A nanobody against a thermonuclease family protein

A leucine sits in one of the helices of our target, a thermonuclease family protein from Priestia, offering a greasy side chain to the nanobody docked beside it. We follow that nanobody through a series of variants, each built on the best design so far, called the baseline. Every structure and outcome here reflects a prediction model's view of the interface, and none comes from the lab.

The target sequence: MRIHVVRVIDGDTIEGEFFKKILEVEVRFKVHFRFMGIDAPEKTGETKPLGLASMEYLKQRIEGKKVKVKVLGKDKYGRWLAYVFFEGVNINDELVEKGYAIYRTY

The starting nanobody: DVQLQASGGGSVQAGGSLRLSCVASQNLGPGMVGGWYRQVPGSQRERVALIYGKITDYAGSVEGRFTISRDNAKNSIYLQMNNLKPEDSAVYYCRAFKDSDYWGQGTQVTVSS

Co-folded model of the target and the binder:
Amino acid sequence: MRIHVVRVIDGDTIEGEFFKKILEVEVRFKVHFRFMGIDAPEKTGETKPLGLASMEYLKQRIEGKKVKVKVLGKDKYGRWLAYVFFEGVNINDELVEKGYAIYRTY
Amino acid sequence: DVQLQASGGGSVQAGGSLRLSCVASQNLGPGMVGGWYRQVPGSQRERVALIYGKITDYAGSVEGRFTISRDNAKNSIYLQMNNLKPEDSAVYYCRAFKDSDYWGQGTQVTVSS
């Protein structure tokens, strides 16, 4: 699905919006999307400068843009777990390759 | 449990260089934040540099002079200190943290005029 990135919340979380027609009414949804399979540093506490650097990269990359998301589920906080694509690039993988996040180990 | 060993301190003239090393007893993992801190007697320990993945951050007083780096194959975190000043004199401690928090025992750096 395609979304508009309203804002980047941190280095692995964005707020996106999209519209759906439900019973002849256009409904606006605003959803937090969590980048599936990766972790960025926390932007608060002792890692704040690292987390802010990760967030700023993602912000310059996709904030205010239209992106494609592949939703895989929801977490316990109600965030939609997704792979995020911009200009044909998987941004989840790009963040790791550029060193702004790591792949999660389970 | 992880043990950190800091080394590479010593005495040097102002303008000189030192390279600090911090060796972990086991693999630190990619999600572990590496850091260097310093403490002058009577003061609180202050953050000097952090590293996570490829992201680094420095205290303003050392930016442009110090470089933090990491070698995961050697379980090591390094601090290259160039253009040293007398105010850089302190005990330097390495740190590795995420859910757990590990500290090295420190290494003395003394910079004379």

Numbering runs sequentially along each chain, with no antibody scheme, and all mutations are in the nanobody. Its CDR2 loop meets that leucine, target Leu50, along with Pro41, Pro49 and the stretch from Glu97 to Ile102. CDR1 touches target Thr47 and Ile102, while CDR3 meets Glu46 and Thr47.

We begin with valine 33 to alanine, aspartate 57 to asparagine and phenylalanine 97 to leucine. Predicted binding is sharply reduced, and the model cannot place the nanobody reliably. In the baseline, Val33 and Phe97 both rest on target Thr47, Phe97 also covers Glu46, and Asp57 lies against Pro49. Shrinking both side chains around Thr47 may leave that patch poorly filled.

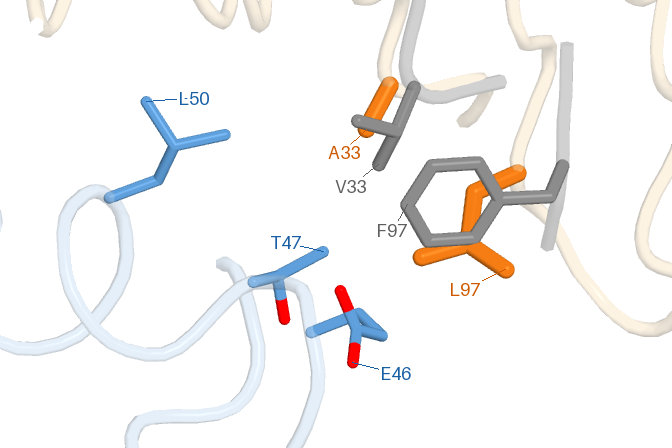
Phenylalanine 97 to leucine and valine 33 to alanine, with old side chains gray, new ones orange, and target Glu46, Thr47 and Leu50 blue. Throughout, dashed lines are the polar contacts of just the one model drawn; the discussion ignores those that don't recur across predictions.

With proline 30 to glutamate and aspartate 57 to histidine, predicted binding is reduced. His57 still lies against target Pro49, and the nanobody's Ile55 picks up Gly99, but Glu30 only grazes Ile102, where the proline sat snugly. A charged, flexible side chain is plausibly a poorer neighbor for isoleucine.

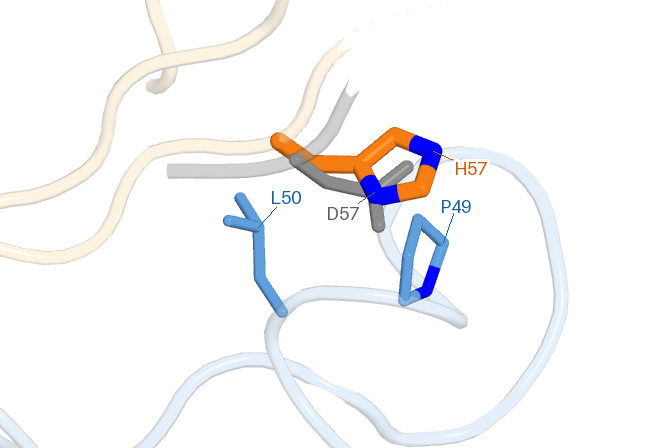
Aspartate 57 to histidine, beside target Pro49 and Leu50.

Proline 30 to glutamate, valine 33 to isoleucine and tyrosine 52 to glycine together leave predicted binding greatly reduced. No dependable pose emerges. The baseline's Tyr52 hydrogen bonds to the backbone of target Asp39 and lays its ring against Pro41, Leu50 and Ile102. Glycine can do none of this, making it the likeliest culprit.

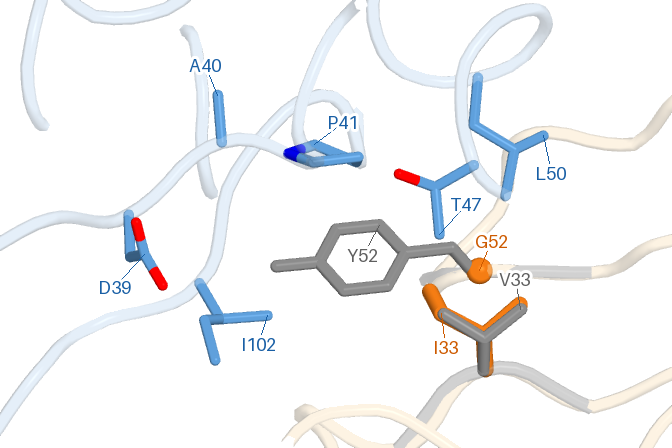
Tyrosine 52 to glycine and valine 33 to isoleucine, with target Asp39, Pro41, Thr47, Leu50 and Ile102.

Next come leucine 50 to proline, lysine 54 to glutamine and threonine 56 to arginine. Predicted binding is much reduced, with the docking left uncertain. The nanobody's own Leu50 normally presses on target Leu50, Lys54 hydrogen bonds to the backbones of Glu97 and Gly99, and Thr56 contributes little contact. Proline lacks a backbone NH and could distort the strand leading into CDR2.

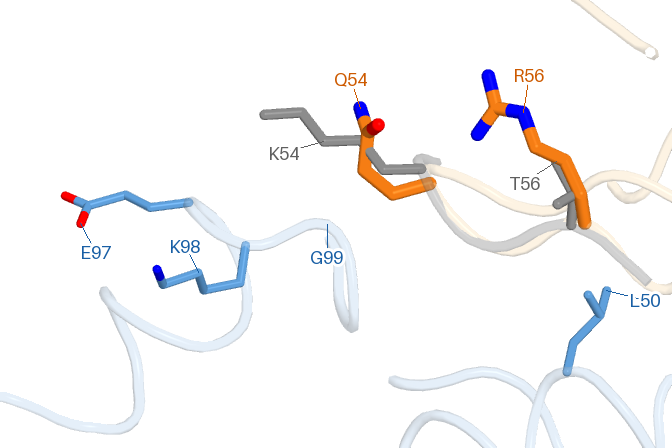
Lysine 54 to glutamine and threonine 56 to arginine, laid onto the baseline pose near target Leu50, Glu97 and Gly99.

For isoleucine 55 to proline with threonine 56 to serine, predicted binding is reduced. Pro55 keeps target Leu50 and Tyr100 and adds Ala53, but gives up Pro41, while Ser56 stays as peripheral as the threonine was. Next door, Lys54 gains contact with target Tyr100 and loses its hydrogen bond to Glu97. The rigid proline may be nudging the loop out of position.

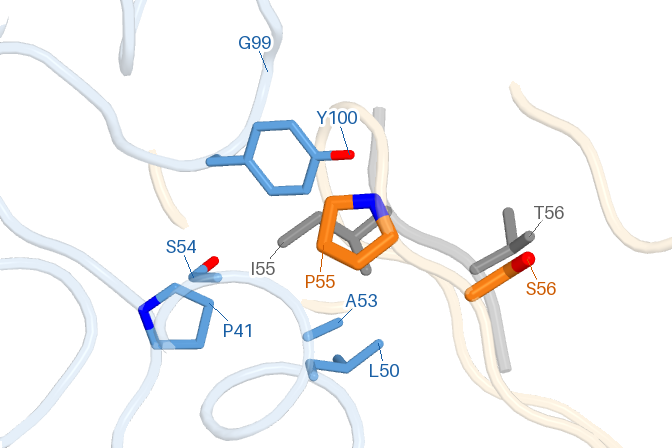
Isoleucine 55 to proline and threonine 56 to serine, near target Pro41, Leu50, Ala53 and Tyr100.

Pairing glycine 31 with a change to aspartate and arginine 95 with a change to tyrosine, we find predicted binding strongly reduced. Gly31 only brushes target Ile102 in the baseline, whereas Arg95 forms a salt bridge with Glu46. The variant has no trustworthy pose, but a neutral tyrosine could not supply that charge pairing.

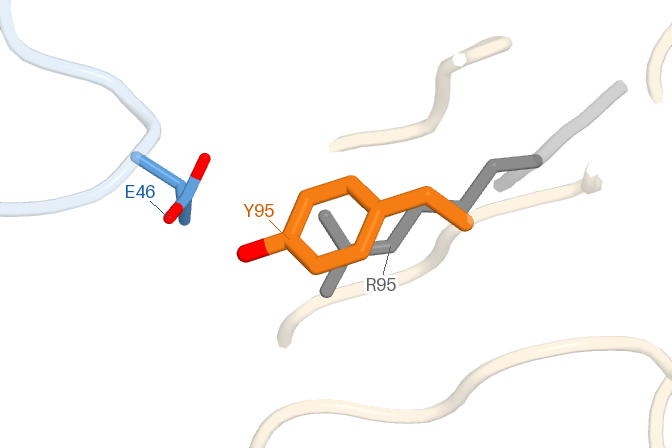
Arginine 95 to tyrosine, beside target Glu46.

Under leucine 50 to asparagine and phenylalanine 97 to isoleucine, predicted binding is reduced by a wide margin. The model again fails to settle on a pose. Asparagine offers a polar amide to the greasy target Leu50, and isoleucine lacks the flat ring that covered Glu46 and Thr47. Either could be responsible.

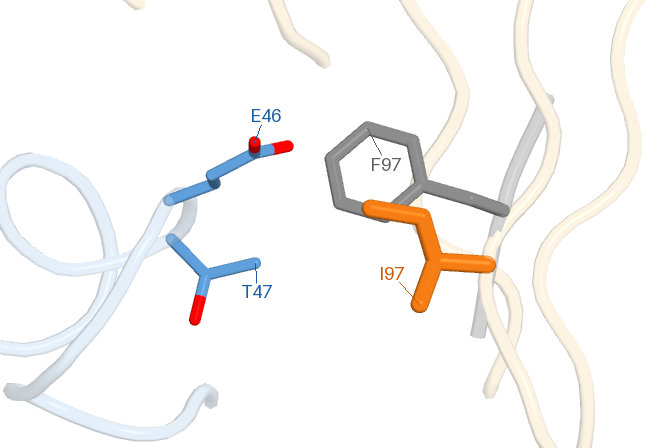
Phenylalanine 97 to isoleucine, beside target Glu46 and Thr47.

The next variant carries tyrosine 52 to valine, glycine 53 to histidine and arginine 95 to glycine. Predicted binding is heavily reduced, and the placement is unreliable. Gly53 hardly meets target Gly99 to begin with, but the other mutations remove both the ring between target Pro41 and Ile102 and the charge facing Glu46, which probably matters more.

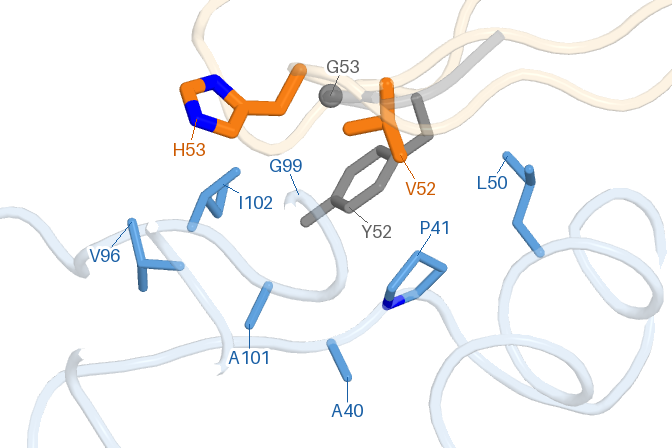
Tyrosine 52 to valine and glycine 53 to histidine, among target Pro41, Leu50, Gly99 and Ile102.

Combining proline 30 to leucine, leucine 50 to valine and lysine 54 to serine leaves predicted binding far reduced. There is no credible pose to inspect. Valine may be too short to meet target Leu50 well, and serine has little of lysine's reach toward Glu97. How Leu30 would suit Ile102 is unknown.

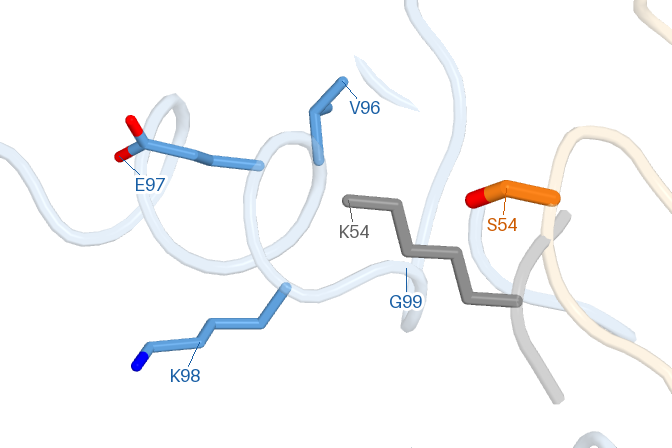
Lysine 54 to serine, beside target Val96, Glu97, Lys98 and Gly99.

With lysine 54 to threonine and isoleucine 55 to threonine, predicted binding is steeply reduced, and the docking is again doubtful. Ile55 ordinarily nestles among target Pro41, Leu50 and Tyr100. Threonine is smaller and brings a hydroxyl into that nonpolar space, a likely poor match, while position 54 loses its long side chain too.

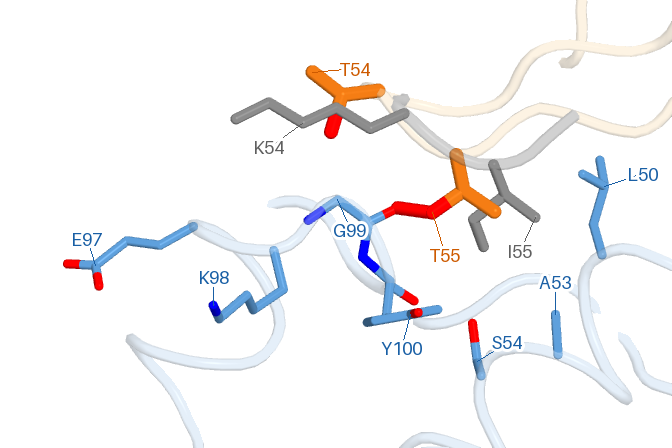
Isoleucine 55 to threonine and lysine 54 to threonine, near target Leu50, Glu97, Gly99 and Tyr100.

Then come isoleucine 51 to tryptophan, aspartate 57 to tyrosine and arginine 95 to lysine. Predicted binding is reduced, and the pose is uncertain. Ile51 only skims target Leu50 in the baseline, and Asp57 rests on Pro49. Lysine keeps a positive charge available for Glu46, but with bulky rings arriving at the other positions, we cannot tell whether it substitutes for arginine.

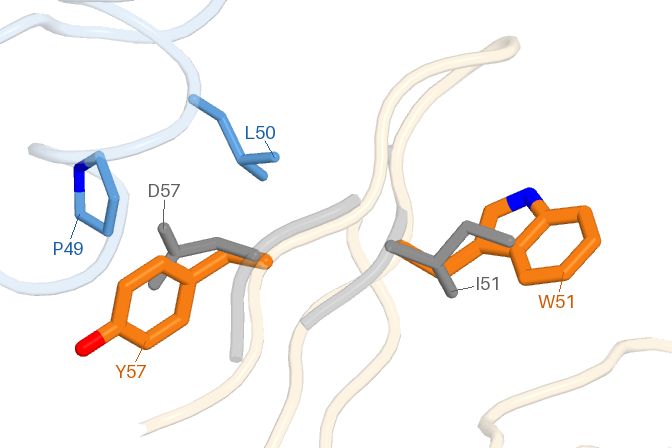
Aspartate 57 to tyrosine and isoleucine 51 to tryptophan, near target Pro49 and Leu50.

Isoleucine 51 to glutamine, tyrosine 52 to arginine and arginine 95 to asparagine give greatly reduced predicted binding. No convincing pose results. Arg52 would bring a charge to the nonpolar surface of target Pro41, Leu50 and Ile102, while Asn95 cannot form a salt bridge with Glu46. Both are plausible costs.

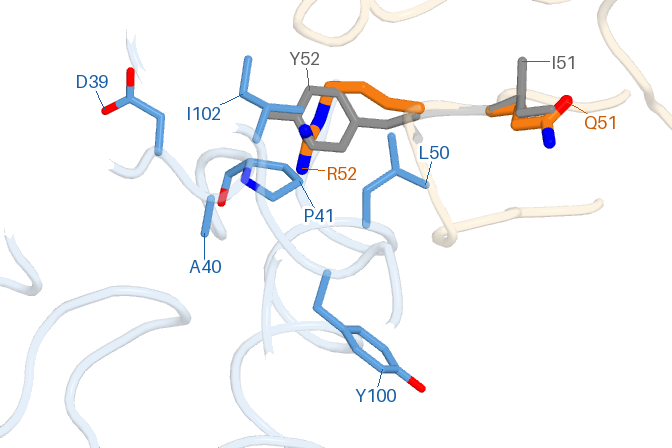
Tyrosine 52 to arginine and isoleucine 51 to glutamine, laid onto the baseline pose near target Asp39, Pro41, Leu50 and Ile102.

After isoleucine 55 to valine and phenylalanine 97 to leucine, predicted binding is sharply reduced, with no reliable placement. Both mutations stay hydrophobic but shed bulk, one facing target Pro41, Leu50 and Tyr100, the other Glu46 and Thr47. This suggests that filling the space matters as well as being greasy.

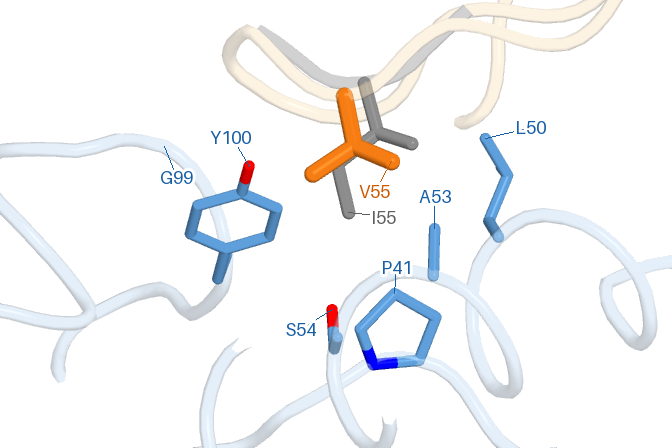
Isoleucine 55 to valine, among target Pro41, Leu50 and Tyr100.

With leucine 50 to isoleucine and isoleucine 55 to leucine, predicted binding is improved. Ile50 still meets target Leu50, and Leu55 keeps Pro41, Leu50 and Tyr100. Meanwhile the nanobody's Tyr52 slips off target Leu50, and Lys54 loses its backbone hydrogen bond to Gly99. These contacts do not explain the gain, though different branching at the same size may fit better. Both mutations enter the baseline.

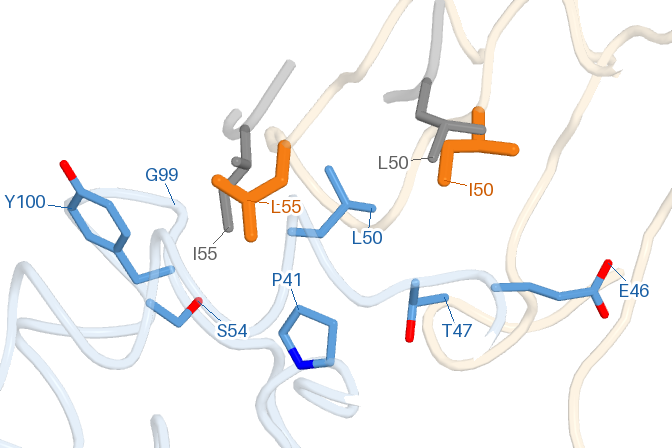
Isoleucine 55 to leucine and leucine 50 to isoleucine, near target Pro41, Leu50 and Tyr100.

From there, isoleucine 50 to leucine, tyrosine 52 to glycine and aspartate 57 to tyrosine leave predicted binding much reduced. The model finds no secure pose. In this baseline, Tyr52 hydrogen bonds to the backbone of target Asp39 and touches Ala40, Pro41 and Ile102. Deleting its ring probably opens a gap, although the mutations facing target Leu50 and Pro49 may contribute.

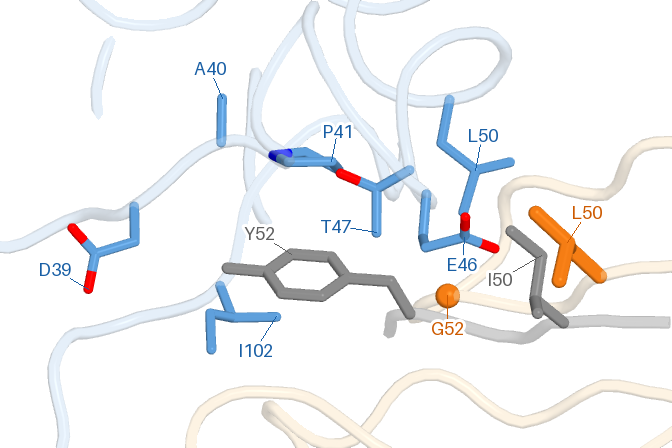
Tyrosine 52 to glycine and isoleucine 50 to leucine, with target Asp39, Ala40, Pro41, Leu50 and Ile102.

For tyrosine 52 to tryptophan, glycine 53 to arginine and leucine 55 to isoleucine, predicted binding is improved. Trp52 gives up the Asp39 hydrogen bond and the Ala40 contact but spreads across target Pro41, Leu50, Tyr100, Ala101 and Ile102. Where glycine hardly touched the target, Arg53 hydrogen bonds to the backbone of Val96 and lies along Gly99 and Ile102. Ile55 trades target Pro41 for Ala53, keeping Leu50 and Tyr100.

In CDR1, Val33 moves from target Thr47 to Leu50, and Pro30 leaves Ile102. Broader coverage by Trp52 and Arg53 is a reasonable explanation for the gain, though neither is tested alone. All three mutations are kept.

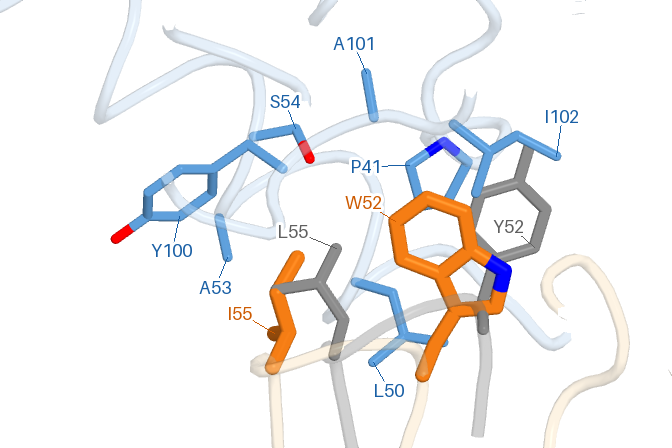
Tyrosine 52 to tryptophan and leucine 55 to isoleucine, among target Pro41, Leu50, Ala53, Tyr100 and Ile102.

That variant is the best overall. It differs from the start by Ile50, Trp52 and Arg53, with position 55 back at isoleucine. Its predicted binding is greatly improved over the starting nanobody, though the modelled interface is only moderately confident.

The final sequence: DVQLQASGGGSVQAGGSLRLSCVASQNLGPGMVGGWYRQVPGSQRERVAIIWRKITDYAGSVEGRFTISRDNAKNSIYLQMNNLKPEDSAVYYCRAFKDSDYWGQGTQVTVSS

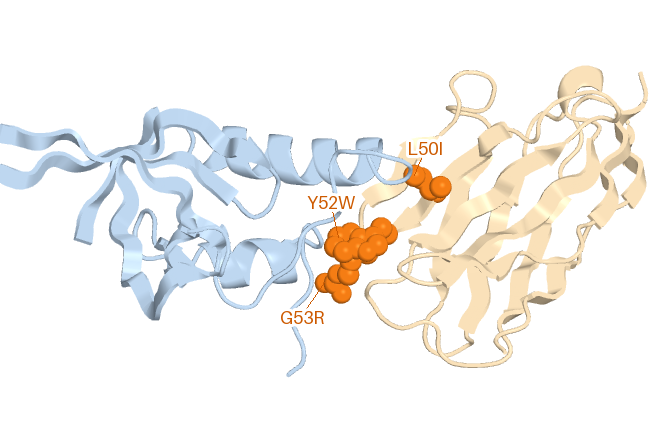
The final complex, with the target pale blue, the nanobody pale orange, and side chains that differ from the start as orange spheres.

The predictions favor a binder that covers target Leu50 and the neighboring Pro41, Tyr100 and Ile102 with well-fitted hydrophobic side chains. In this nanobody that means a large aromatic at 52, isoleucine at 50, and isoleucine or leucine at 55, with Val33 alongside. Around that core, the favored design has Arg53 reaching the backbone of target Val96, Lys54 against Gly99, Asp57 against Pro49, Arg95 pairing with Glu46, and Phe97 covering Glu46 and Thr47.

The predictions disfavor variants with small or charged residues at 52, smaller or polar residues or proline at 50 and 55, a shortened side chain at 54, or the loss of Arg95 or Phe97. Because the mutations always come in groups, these preferences are inferred from patterns across variants and remain unproven for any single position.